# Substitutions in a nanobody against molybdenum cofactor guanylyltransferase

Target, molybdenum cofactor guanylyltransferase from Alphaproteobacteria: MIPACILAGGEARRLGGKGKALIKVSSKTLLDLVLEKLHEQVSLISINTRDKNVILNKKYVHIEDTFKDVGGAGPLAGVLSAIIWAKKVCPKSKYVLTVPVDCPFIPHDLVKNLYAATQDHRYDVIVASSNYNIHPVIAIWSVDLLSSLDLALRSGIRKIDMFTNSYDVKTINWDIKNIDPFFNINRPEDLIIANTFINS

Starting nanobody, numbered sequentially along the chain: EVQLAESGGGLVEPGGSLRLSCAASGRTFSLYDFGWGRQAPGKQRELVATIEDDGETNYVDSVKGRFTISRDNAKNTVYLQMNSLKPEDTAVYYCNAYYEEDSLSYKDSWGQGTQVTVSS

The two are predicted to dock like this:
Amino acid sequence: MIPACILAGGEARRLGGKGKALIKVSSKTLLDLVLEKLHEQVSLISINTRDKNVILNKKYVHIEDTFKDVGGAGPLAGVLSAIIWAKKVCPKSKYVLTVPVDCPFIPHDLVKNLYAATQDHRYDVIVASSNYNIHPVIAIWSVDLLSSLDLALRSGIRKIDMFTNSYDVKTINWDIKNIDPFFNINRPEDLIIANTFINS
Amino acid sequence: EVQLAESGGGLVEPGGSLRLSCAASGRTFSLYDFGWGRQAPGKQRELVATIEDDGETNYVDSVKGRFTISRDNAKNTVYLQMNSLKPEDTAVYYCNAYYEEDSLSYKDSWGQGTQVTVSS
């Protein structure tokens, strides 16, 4: 089993300006929903956020971005912090999973299918897609990427695909049956869709 | 879309000062975070200073205390005040604008750059 980091940064600017992790679908926060999907799939869970209120009353490790000063904005900085954390707490694991907090319907077989692709030792990153749309933040990362990722962030690269274009990436696709398992919640319309689905 | 035009570069003696300007055009200047990166000969580009949409600033250690980034939302302009310049600061300086859209999707732009040369 591999460790996981939930990328819980970002403000919900279009959803009232509070932290995204605390936005509710039905009676549960986005963070709680993601935690429920992950707890049986991974060995340890950390939460990458700058807001300690997100983790209040939770038994999960809080981590912040390494580049709080320069280059620390965005998902790629969160990935670096996840790798650093994973190397420290799970030194025998070659991989770490990242998932965004705004994706509450991730599948129960996420890690099983992503991790299966590590068996031939050819890939630096194994990324999820649904209906062939790639979700770059939903991925397992080789911890050996640490130094190159650090350099990329220092040079101003913030987009995940700008970083991964130079590496061996495998995409694992899920079919969409009812709701996209990687559906993101960014806007009020997304909350309506999510509440409709969870109550059906 | 944001378009960036840098100015204010030049040749300066060690210990001198320069002020770089970055004129930003396009929609919604106030939504963007900005930064300055630099690329010295034979080196990779590095970010040296950033300023968020709320005014929070960050600096790399090598320029902290010497460089000041600022923004003027009324003039759609970002500045880099560079004091106590050293030969090691010689580089092309690039203005950077970036904006996180939905779900960790980034929009970013880099300017054409302005040369700063600190003569030894």

All structures and changes in binding described here were computed, not measured.

## Trial 1: Tyr98 to Lys

Changing Tyr98 to Lys in CDR3 was predicted to weaken binding greatly. The tyrosine had lain against target Arg158, and the variant could not be placed with confidence. An aromatic ring suits an arginine neighbour, whereas lysine probably brought charge repulsion.

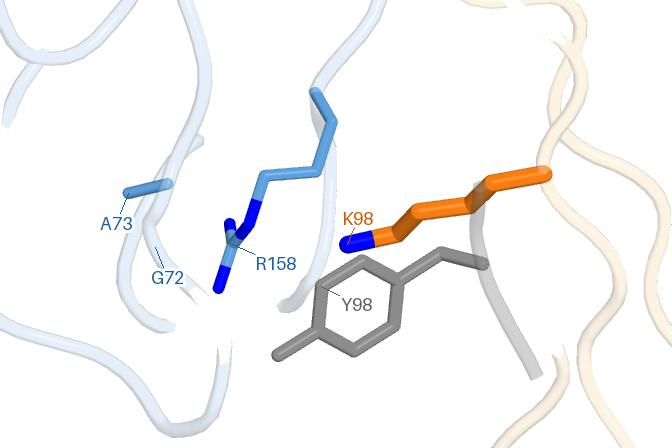
Tyr98 to Lys near target Ala73 and Arg158, with the old side chain gray, the new one orange and target residues blue. Here and below, any dashes link polar atoms that lie close in one sampled model; the text follows the consensus of the predictions, so the two can differ.

## Trial 2: Ser103 to Gly

With Ser103 changed to Gly in CDR3, predicted affinity was far lower. The serine had nestled against target Asn184 and hydrogen-bonded to it, while its backbone bonded to Asn186. No reliable complex emerged, perhaps because glycine both removed the hydroxyl and loosened the loop.

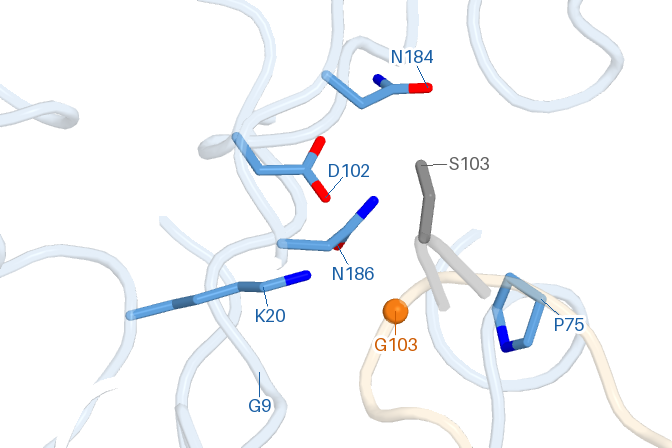
Ser103 to Gly, overlaid on the parent's pose, near target Asn184 and Asn186.

## Trial 3: Tyr98 to Trp and Leu104 to Phe

Together, Tyr98 to Trp and Leu104 to Phe had a positive predicted effect, and the variant became the parent sequence. Trp98 kept the contact with target Arg158. Leu104 had touched target Pro75 and Val137, and phenylalanine also reached Leu7 and Pro100. Fuller occupation of this hydrophobic pocket was a plausible explanation, though neither substitution was tested alone.

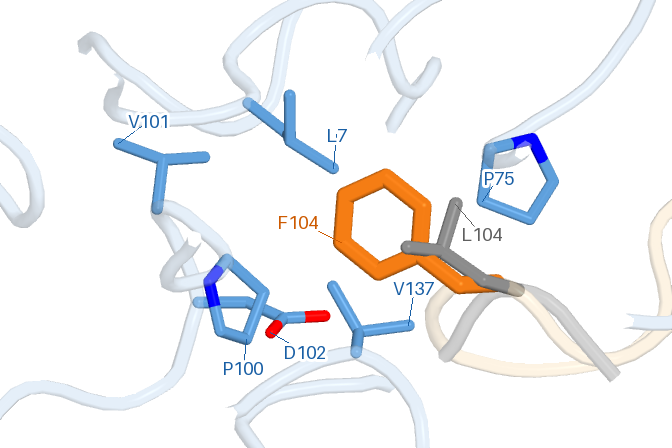
Leu104 to Phe among target Leu7, Pro75, Pro100 and Val137.

## Trial 4: Tyr59 to Phe and Asp108 to Asn

Predicted affinity was lower when Tyr59 to Phe in CDR2 accompanied Asp108 to Asn in CDR3. Position 59 only grazed the target, at Val70 before and Asp69 after. Asp108 had formed a salt bridge with target Arg158, whereas asparagine hydrogen-bonded to the Gly156 backbone. The lost charge seemed the likelier cause, although the pair could not be separated.

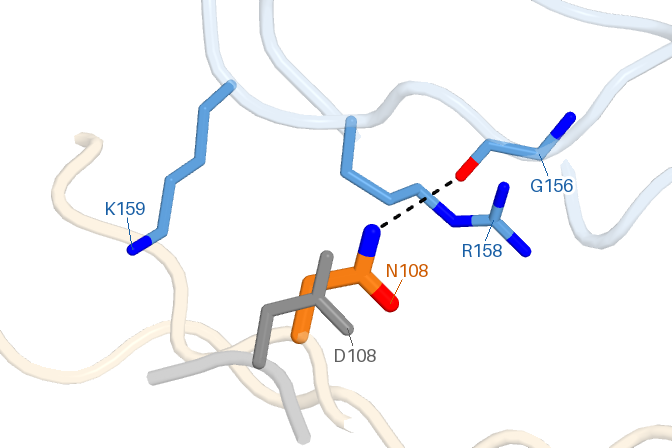
Asp108 to Asn near target Gly156, Arg158 and Lys159.

## Trial 5: Phe104 to His

Phe104 to His left predicted affinity essentially unchanged, and the parent sequence stayed. Histidine retained target Pro100 and Val137 but lost Leu7 and Pro75. A smaller, more polar ring apparently filled the pocket well enough.

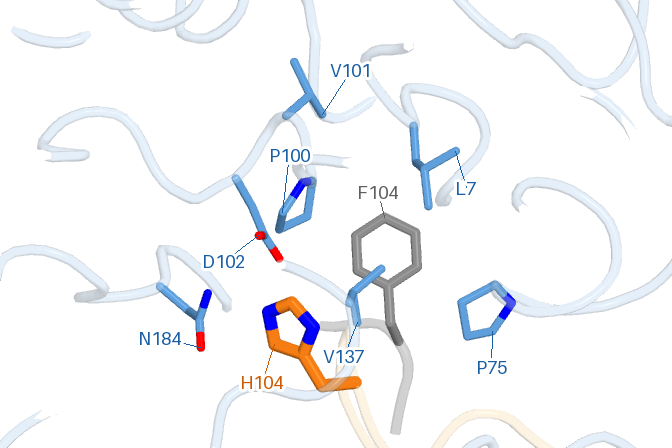
Phe104 to His among target Leu7, Pro75, Pro100 and Val137.

## Trial 6: Phe104 to Ala

The predicted effect of Phe104 to Ala was negative. Alanine gave up the ring's pocket contacts and touched only target Pro136. Binder Asp102 also lost its salt bridges to target Arg14 and Arg187, and Ser103 its packing against Asn184. New polar contacts from binder Leu31 and Asp33 to target Arg13, and from Tyr99 to Arg14, did not compensate. Bulk at 104 thus seemed to help seat the surrounding loop.

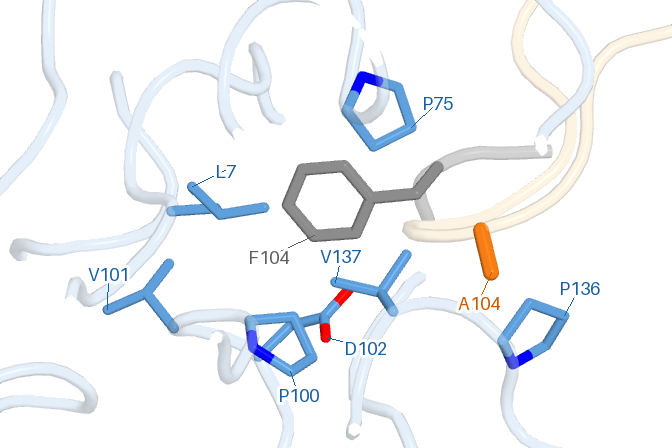
Phe104 to Ala near target Leu7, Pro75, Pro100, Pro136 and Val137.

## Trial 7: Tyr106 to Arg and Asp108 to Pro

Combining Tyr106 to Arg with Asp108 to Pro in CDR3 was predicted to weaken binding severely. Tyr106 had covered target Gly74 and Pro75, and Asp108 had paired with Arg158. The variant had no dependable binding mode. Adding positive charge and removing negative charge near Arg158 and Lys159 may have been responsible, as may proline's constraint on the backbone.

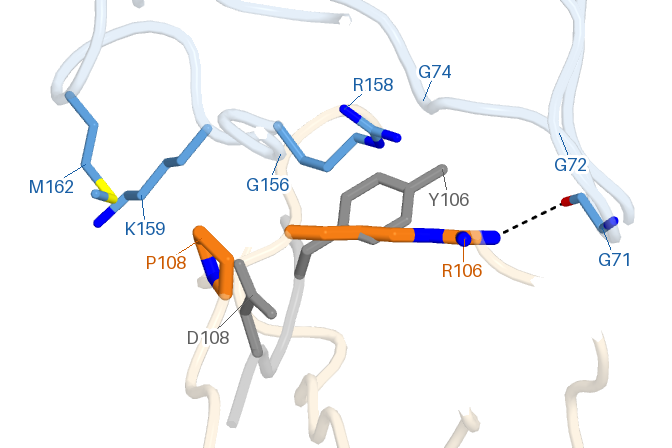
Tyr106 to Arg and Asp108 to Pro near target Gly74, Arg158 and Lys159.

## Trial 8: Asp108 to Val

On its own, Asp108 to Val gave lower predicted affinity. Valine rested against target Lys159, but the salt bridge to Arg158 was gone. Like the asparagine variant, this suggested that a neutral side chain was a poor replacement for a carboxylate beside these basic residues.

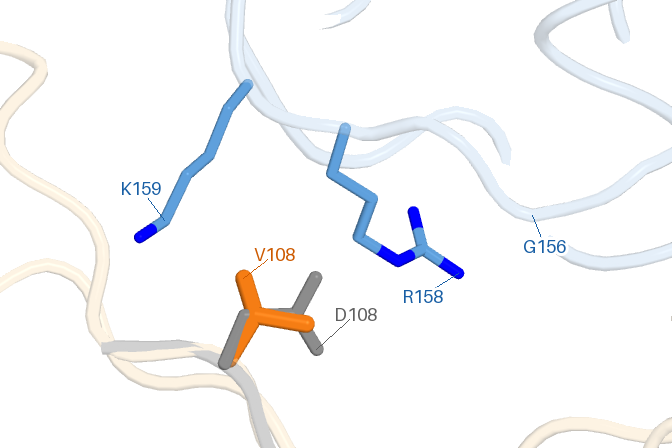
Asp108 to Val near target Gly156, Arg158 and Lys159.

## Trial 9: Tyr99 to Asn and Phe104 to Lys

Tyr99 to Asn with Phe104 to Lys, both in CDR3, had a strongly negative predicted effect. Tyr99 had leaned on target Arg13, and Phe104 had occupied the hydrophobic pocket. The variant's position on the target was uncertain. Burying a lysine there would be costly, though the asparagine may have contributed.

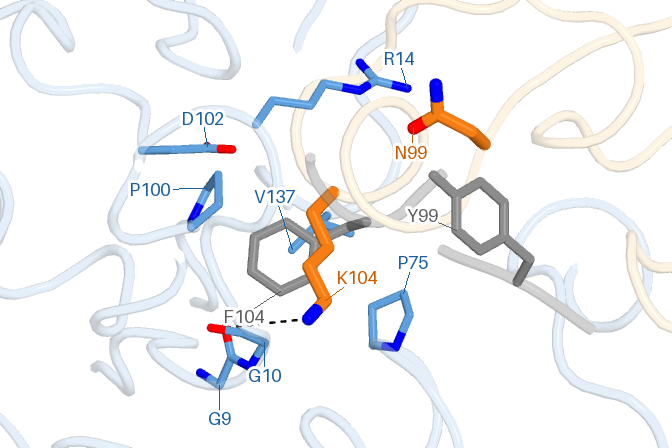
Phe104 to Lys and Tyr99 to Asn near target Arg14, Pro75, Pro100 and Val137.

## Trial 10: Asn58 to Asp and Tyr99 to Pro

Predicted affinity fell sharply with Asn58 to Asp in CDR2 and Tyr99 to Pro. The original residues had contacted target Val70 and Arg13, respectively, and the variant yielded no trustworthy complex. Either a new charge against the valine or a proline distorting CDR3 could have accounted for this.

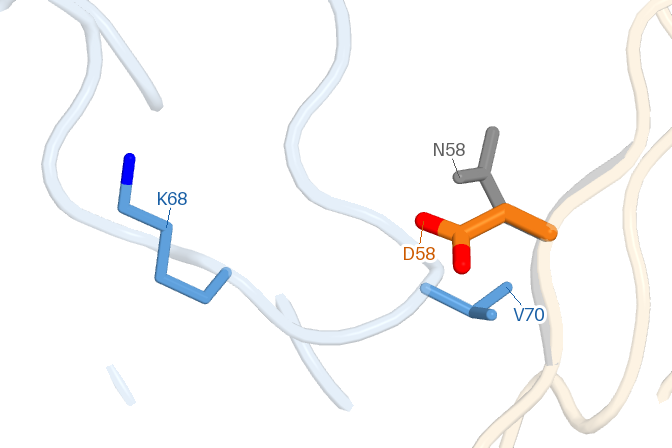
Asn58 to Asp, overlaid on the parent's pose, near target Lys68 and Val70.

## Trial 11: Glu101 to Ser and Ser103 to Lys

The CDR3 pair Glu101 to Ser and Ser103 to Lys was predicted to weaken binding substantially. The Glu101 backbone had bonded to target Arg14, while Ser103 had engaged the target's Asp102, Asn184 and Asn186. No convincing arrangement was found. Lysine was probably too long for the serine's snug polar site, but losing the glutamate could also have mattered.

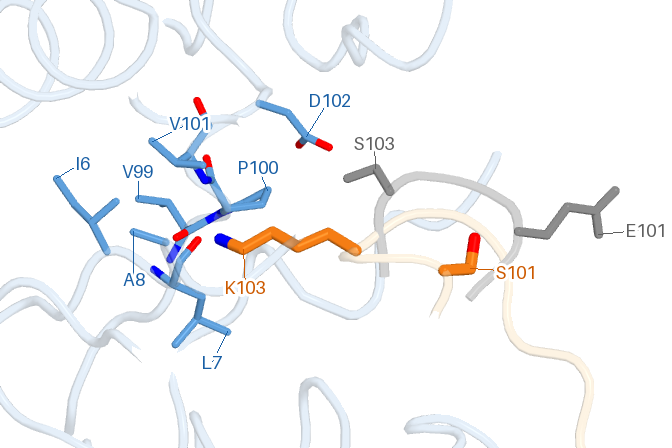
Ser103 to Lys and Glu101 to Ser, overlaid on the parent's pose, near target Leu7, Pro100 and Asp102.

## Trial 12: Tyr99 to Pro and Phe104 to Gly

For Tyr99 to Pro with Phe104 to Gly, the predicted effect was large and negative. The rings that had met target Arg13 and the hydrophobic pocket were both gone, and the variant could not be positioned reliably. An emptied pocket fitted the alanine result, although proline may also have reshaped the loop.

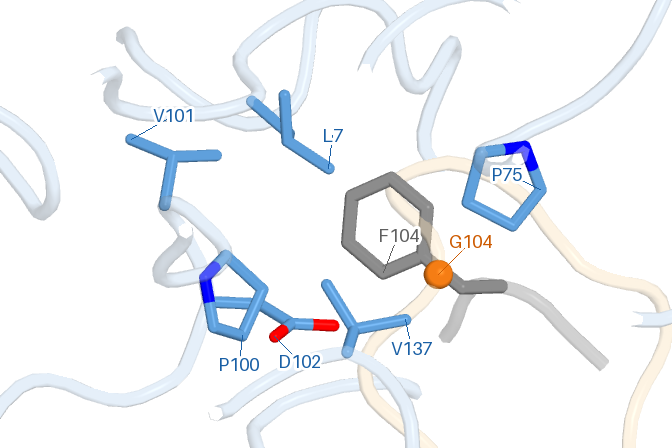
Phe104 to Gly among target Leu7, Pro75, Pro100 and Val137.

## Trial 13: Trp98 to Asp and Lys107 to Phe

Changing Trp98 to Asp and Lys107 to Phe in CDR3 left predicted affinity much lower. Trp98 had lain against target Arg158, while Lys107 had no persistent partner. The modelled complex was unreliable. If position 98 was responsible, it needed a broad ring more than a charge complementary to arginine.

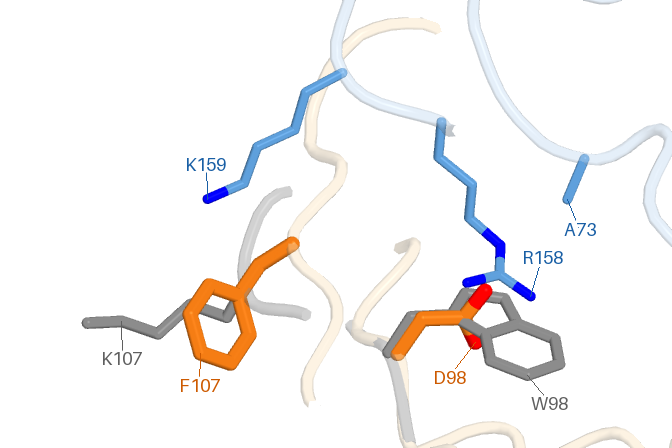
Trp98 to Asp and Lys107 to Phe, overlaid on the parent's pose, near target Ala73, Arg158 and Lys159.

## Trial 14: Asp53 to Glu and Asp102 to Pro

Asp53 to Glu in CDR2, together with Asp102 to Pro in CDR3, was predicted to weaken binding markedly. Glu53 preserved the salt bridge to target Arg13 but lay near the like-charged Glu11. Pro102 still touched target Asn186 but forfeited the bridges to Arg14 and Arg187. Binder Ser103 also lost contacts with the target's Asp102, Asn184 and Asn186, suggesting that proline had disturbed its neighbour, though Glu53 may have shared the blame.

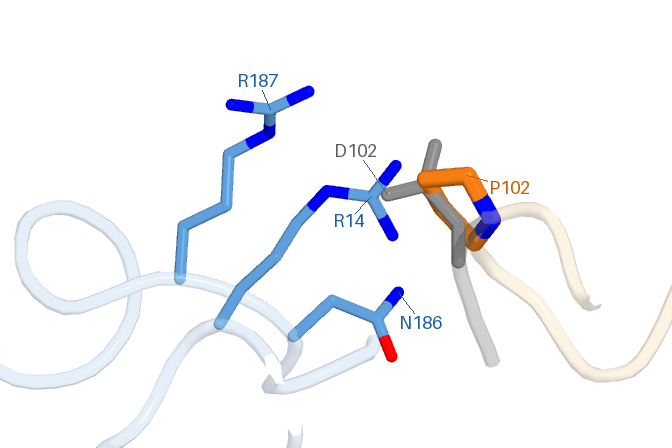
Binder Asp102 to Pro near target Arg14, Asn186 and Arg187.

## Trial 15: Tyr106 to Leu

With Tyr106 changed to Leu, predicted affinity was higher, and this became the parent sequence. Tyrosine had covered target Gly74 and Pro75, whereas leucine settled against Arg158. Binder Trp98 gained contact with target Ala73, while binder Asp102 lost its bridge to Arg187. The smaller nonpolar side chain may have allowed a closer fit around Arg158.

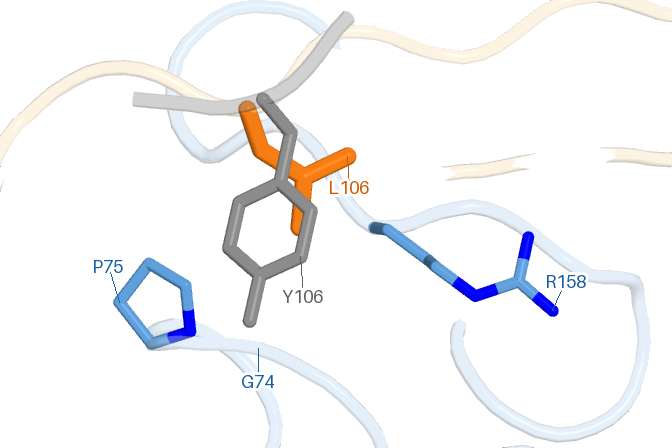
Tyr106 to Leu near target Gly74, Pro75 and Arg158.

## Trial 16: Asp102 to His

Binder Asp102 to His had a negative predicted effect. Histidine stayed against target Asn186 but lost the salt bridge to Arg14, and a bridge from binder Glu56 to target Arg50 also disappeared. As with proline, the result suggested that this position benefited from a negative charge.

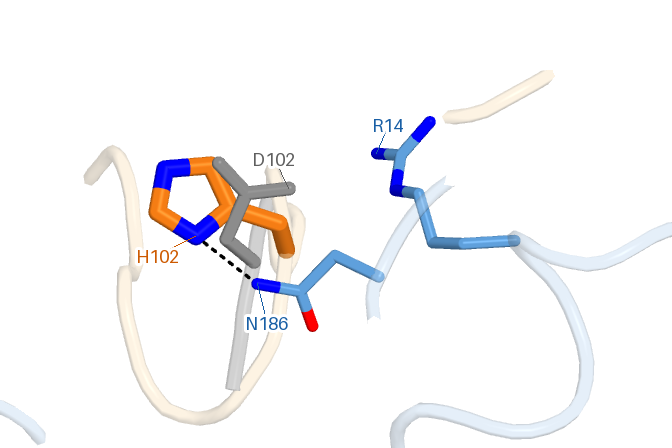
Binder Asp102 to His near target Arg14 and Asn186.

## Trial 17: Asp53 to Ser and Tyr99 to Ile

Asp53 to Ser with Tyr99 to Ile was predicted to strengthen binding, and both entered the parent sequence. Asp53 had bridged to target Arg13 while sitting near the acidic Glu11; serine made no lasting contact. Tyr99 had by then no stable partner, and isoleucine only brushed Arg13. Binder Glu100 gained a hydrogen bond to the target Gly74 backbone, while the bridge from binder Glu56 to target Arg50 was lost. Relieved repulsion and the new bond may have helped, but neither substitution could be credited alone.

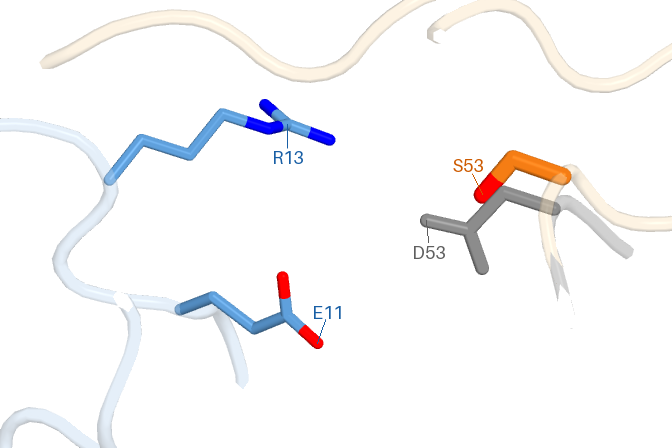
Asp53 to Ser near target Glu11 and Arg13.

## Trial 18: Trp98 to Asp and Ile99 to Leu

Predicted affinity was far lower for Trp98 to Asp with Ile99 to Leu, and no credible complex emerged. Trp98 had rested on target Arg158, whereas Ile99 had scarcely reached Arg13. Since the change at 99 was conservative, loss of the ring was the likelier cause, consistent with the earlier lysine and aspartate variants.

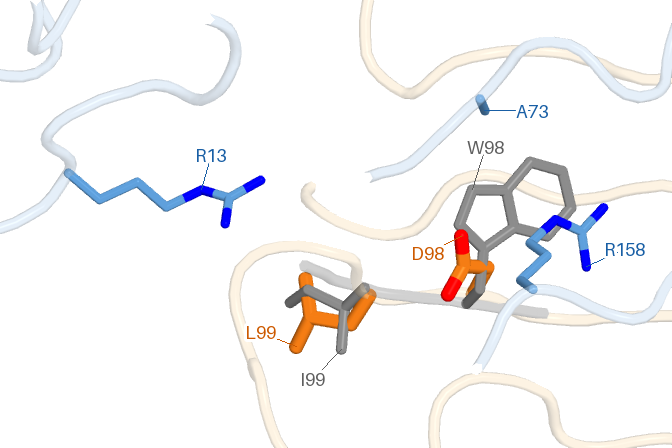
Trp98 to Asp and Ile99 to Leu, overlaid on the parent's pose, near target Arg13, Ala73 and Arg158.

## The resulting design

The best design came from trial 17 and carried Asp53 to Ser, Tyr98 to Trp, Tyr99 to Ile, Leu104 to Phe and Tyr106 to Leu. Its predicted affinity was far higher than at the start, and its interface was modelled with confidence.

Final sequence: EVQLAESGGGLVEPGGSLRLSCAASGRTFSLYDFGWGRQAPGKQRELVATIESDGETNYVDSVKGRFTISRDNAKNTVYLQMNSLKPEDTAVYYCNAWIEEDSFSLKDSWGQGTQVTVSS

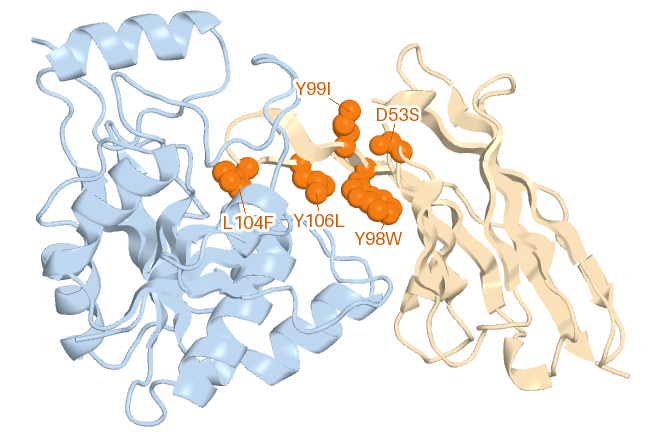
The final complex, with the target pale blue, the binder pale orange and side chains that differ from the start as orange spheres.

## What this target wants from a binder

The predictions favored an interface carried largely by CDR3. Binder position 104 suited a ring in the pocket of target Leu7, Pro75, Pro100 and Val137, with phenylalanine and histidine about equal. Target Arg158 was best met by an aromatic residue at 98 and leucine at 106. The binder also did best with a small polar serine at 103, beside target Asn184 and Asn186, and aspartates at 102 and 108, near target Arg14 and Arg158. An acid at 53 and a ring at 99 were dispensable.

Outside CDR3, binder Leu47, Thr50, Asn58 and Val60 surrounded target Val70, while framework Gln44 and Trp110 met target Ser155 and Gly156. Of these, only Asn58 was varied, and never alone.

The predictions argued against charge at 98, glycine at 103, a tiny side chain at 104 and removal of the acid at 102 or 108. Variants that introduced proline, lysine or arginine into CDR3 all fared much worse, although most carried a second substitution.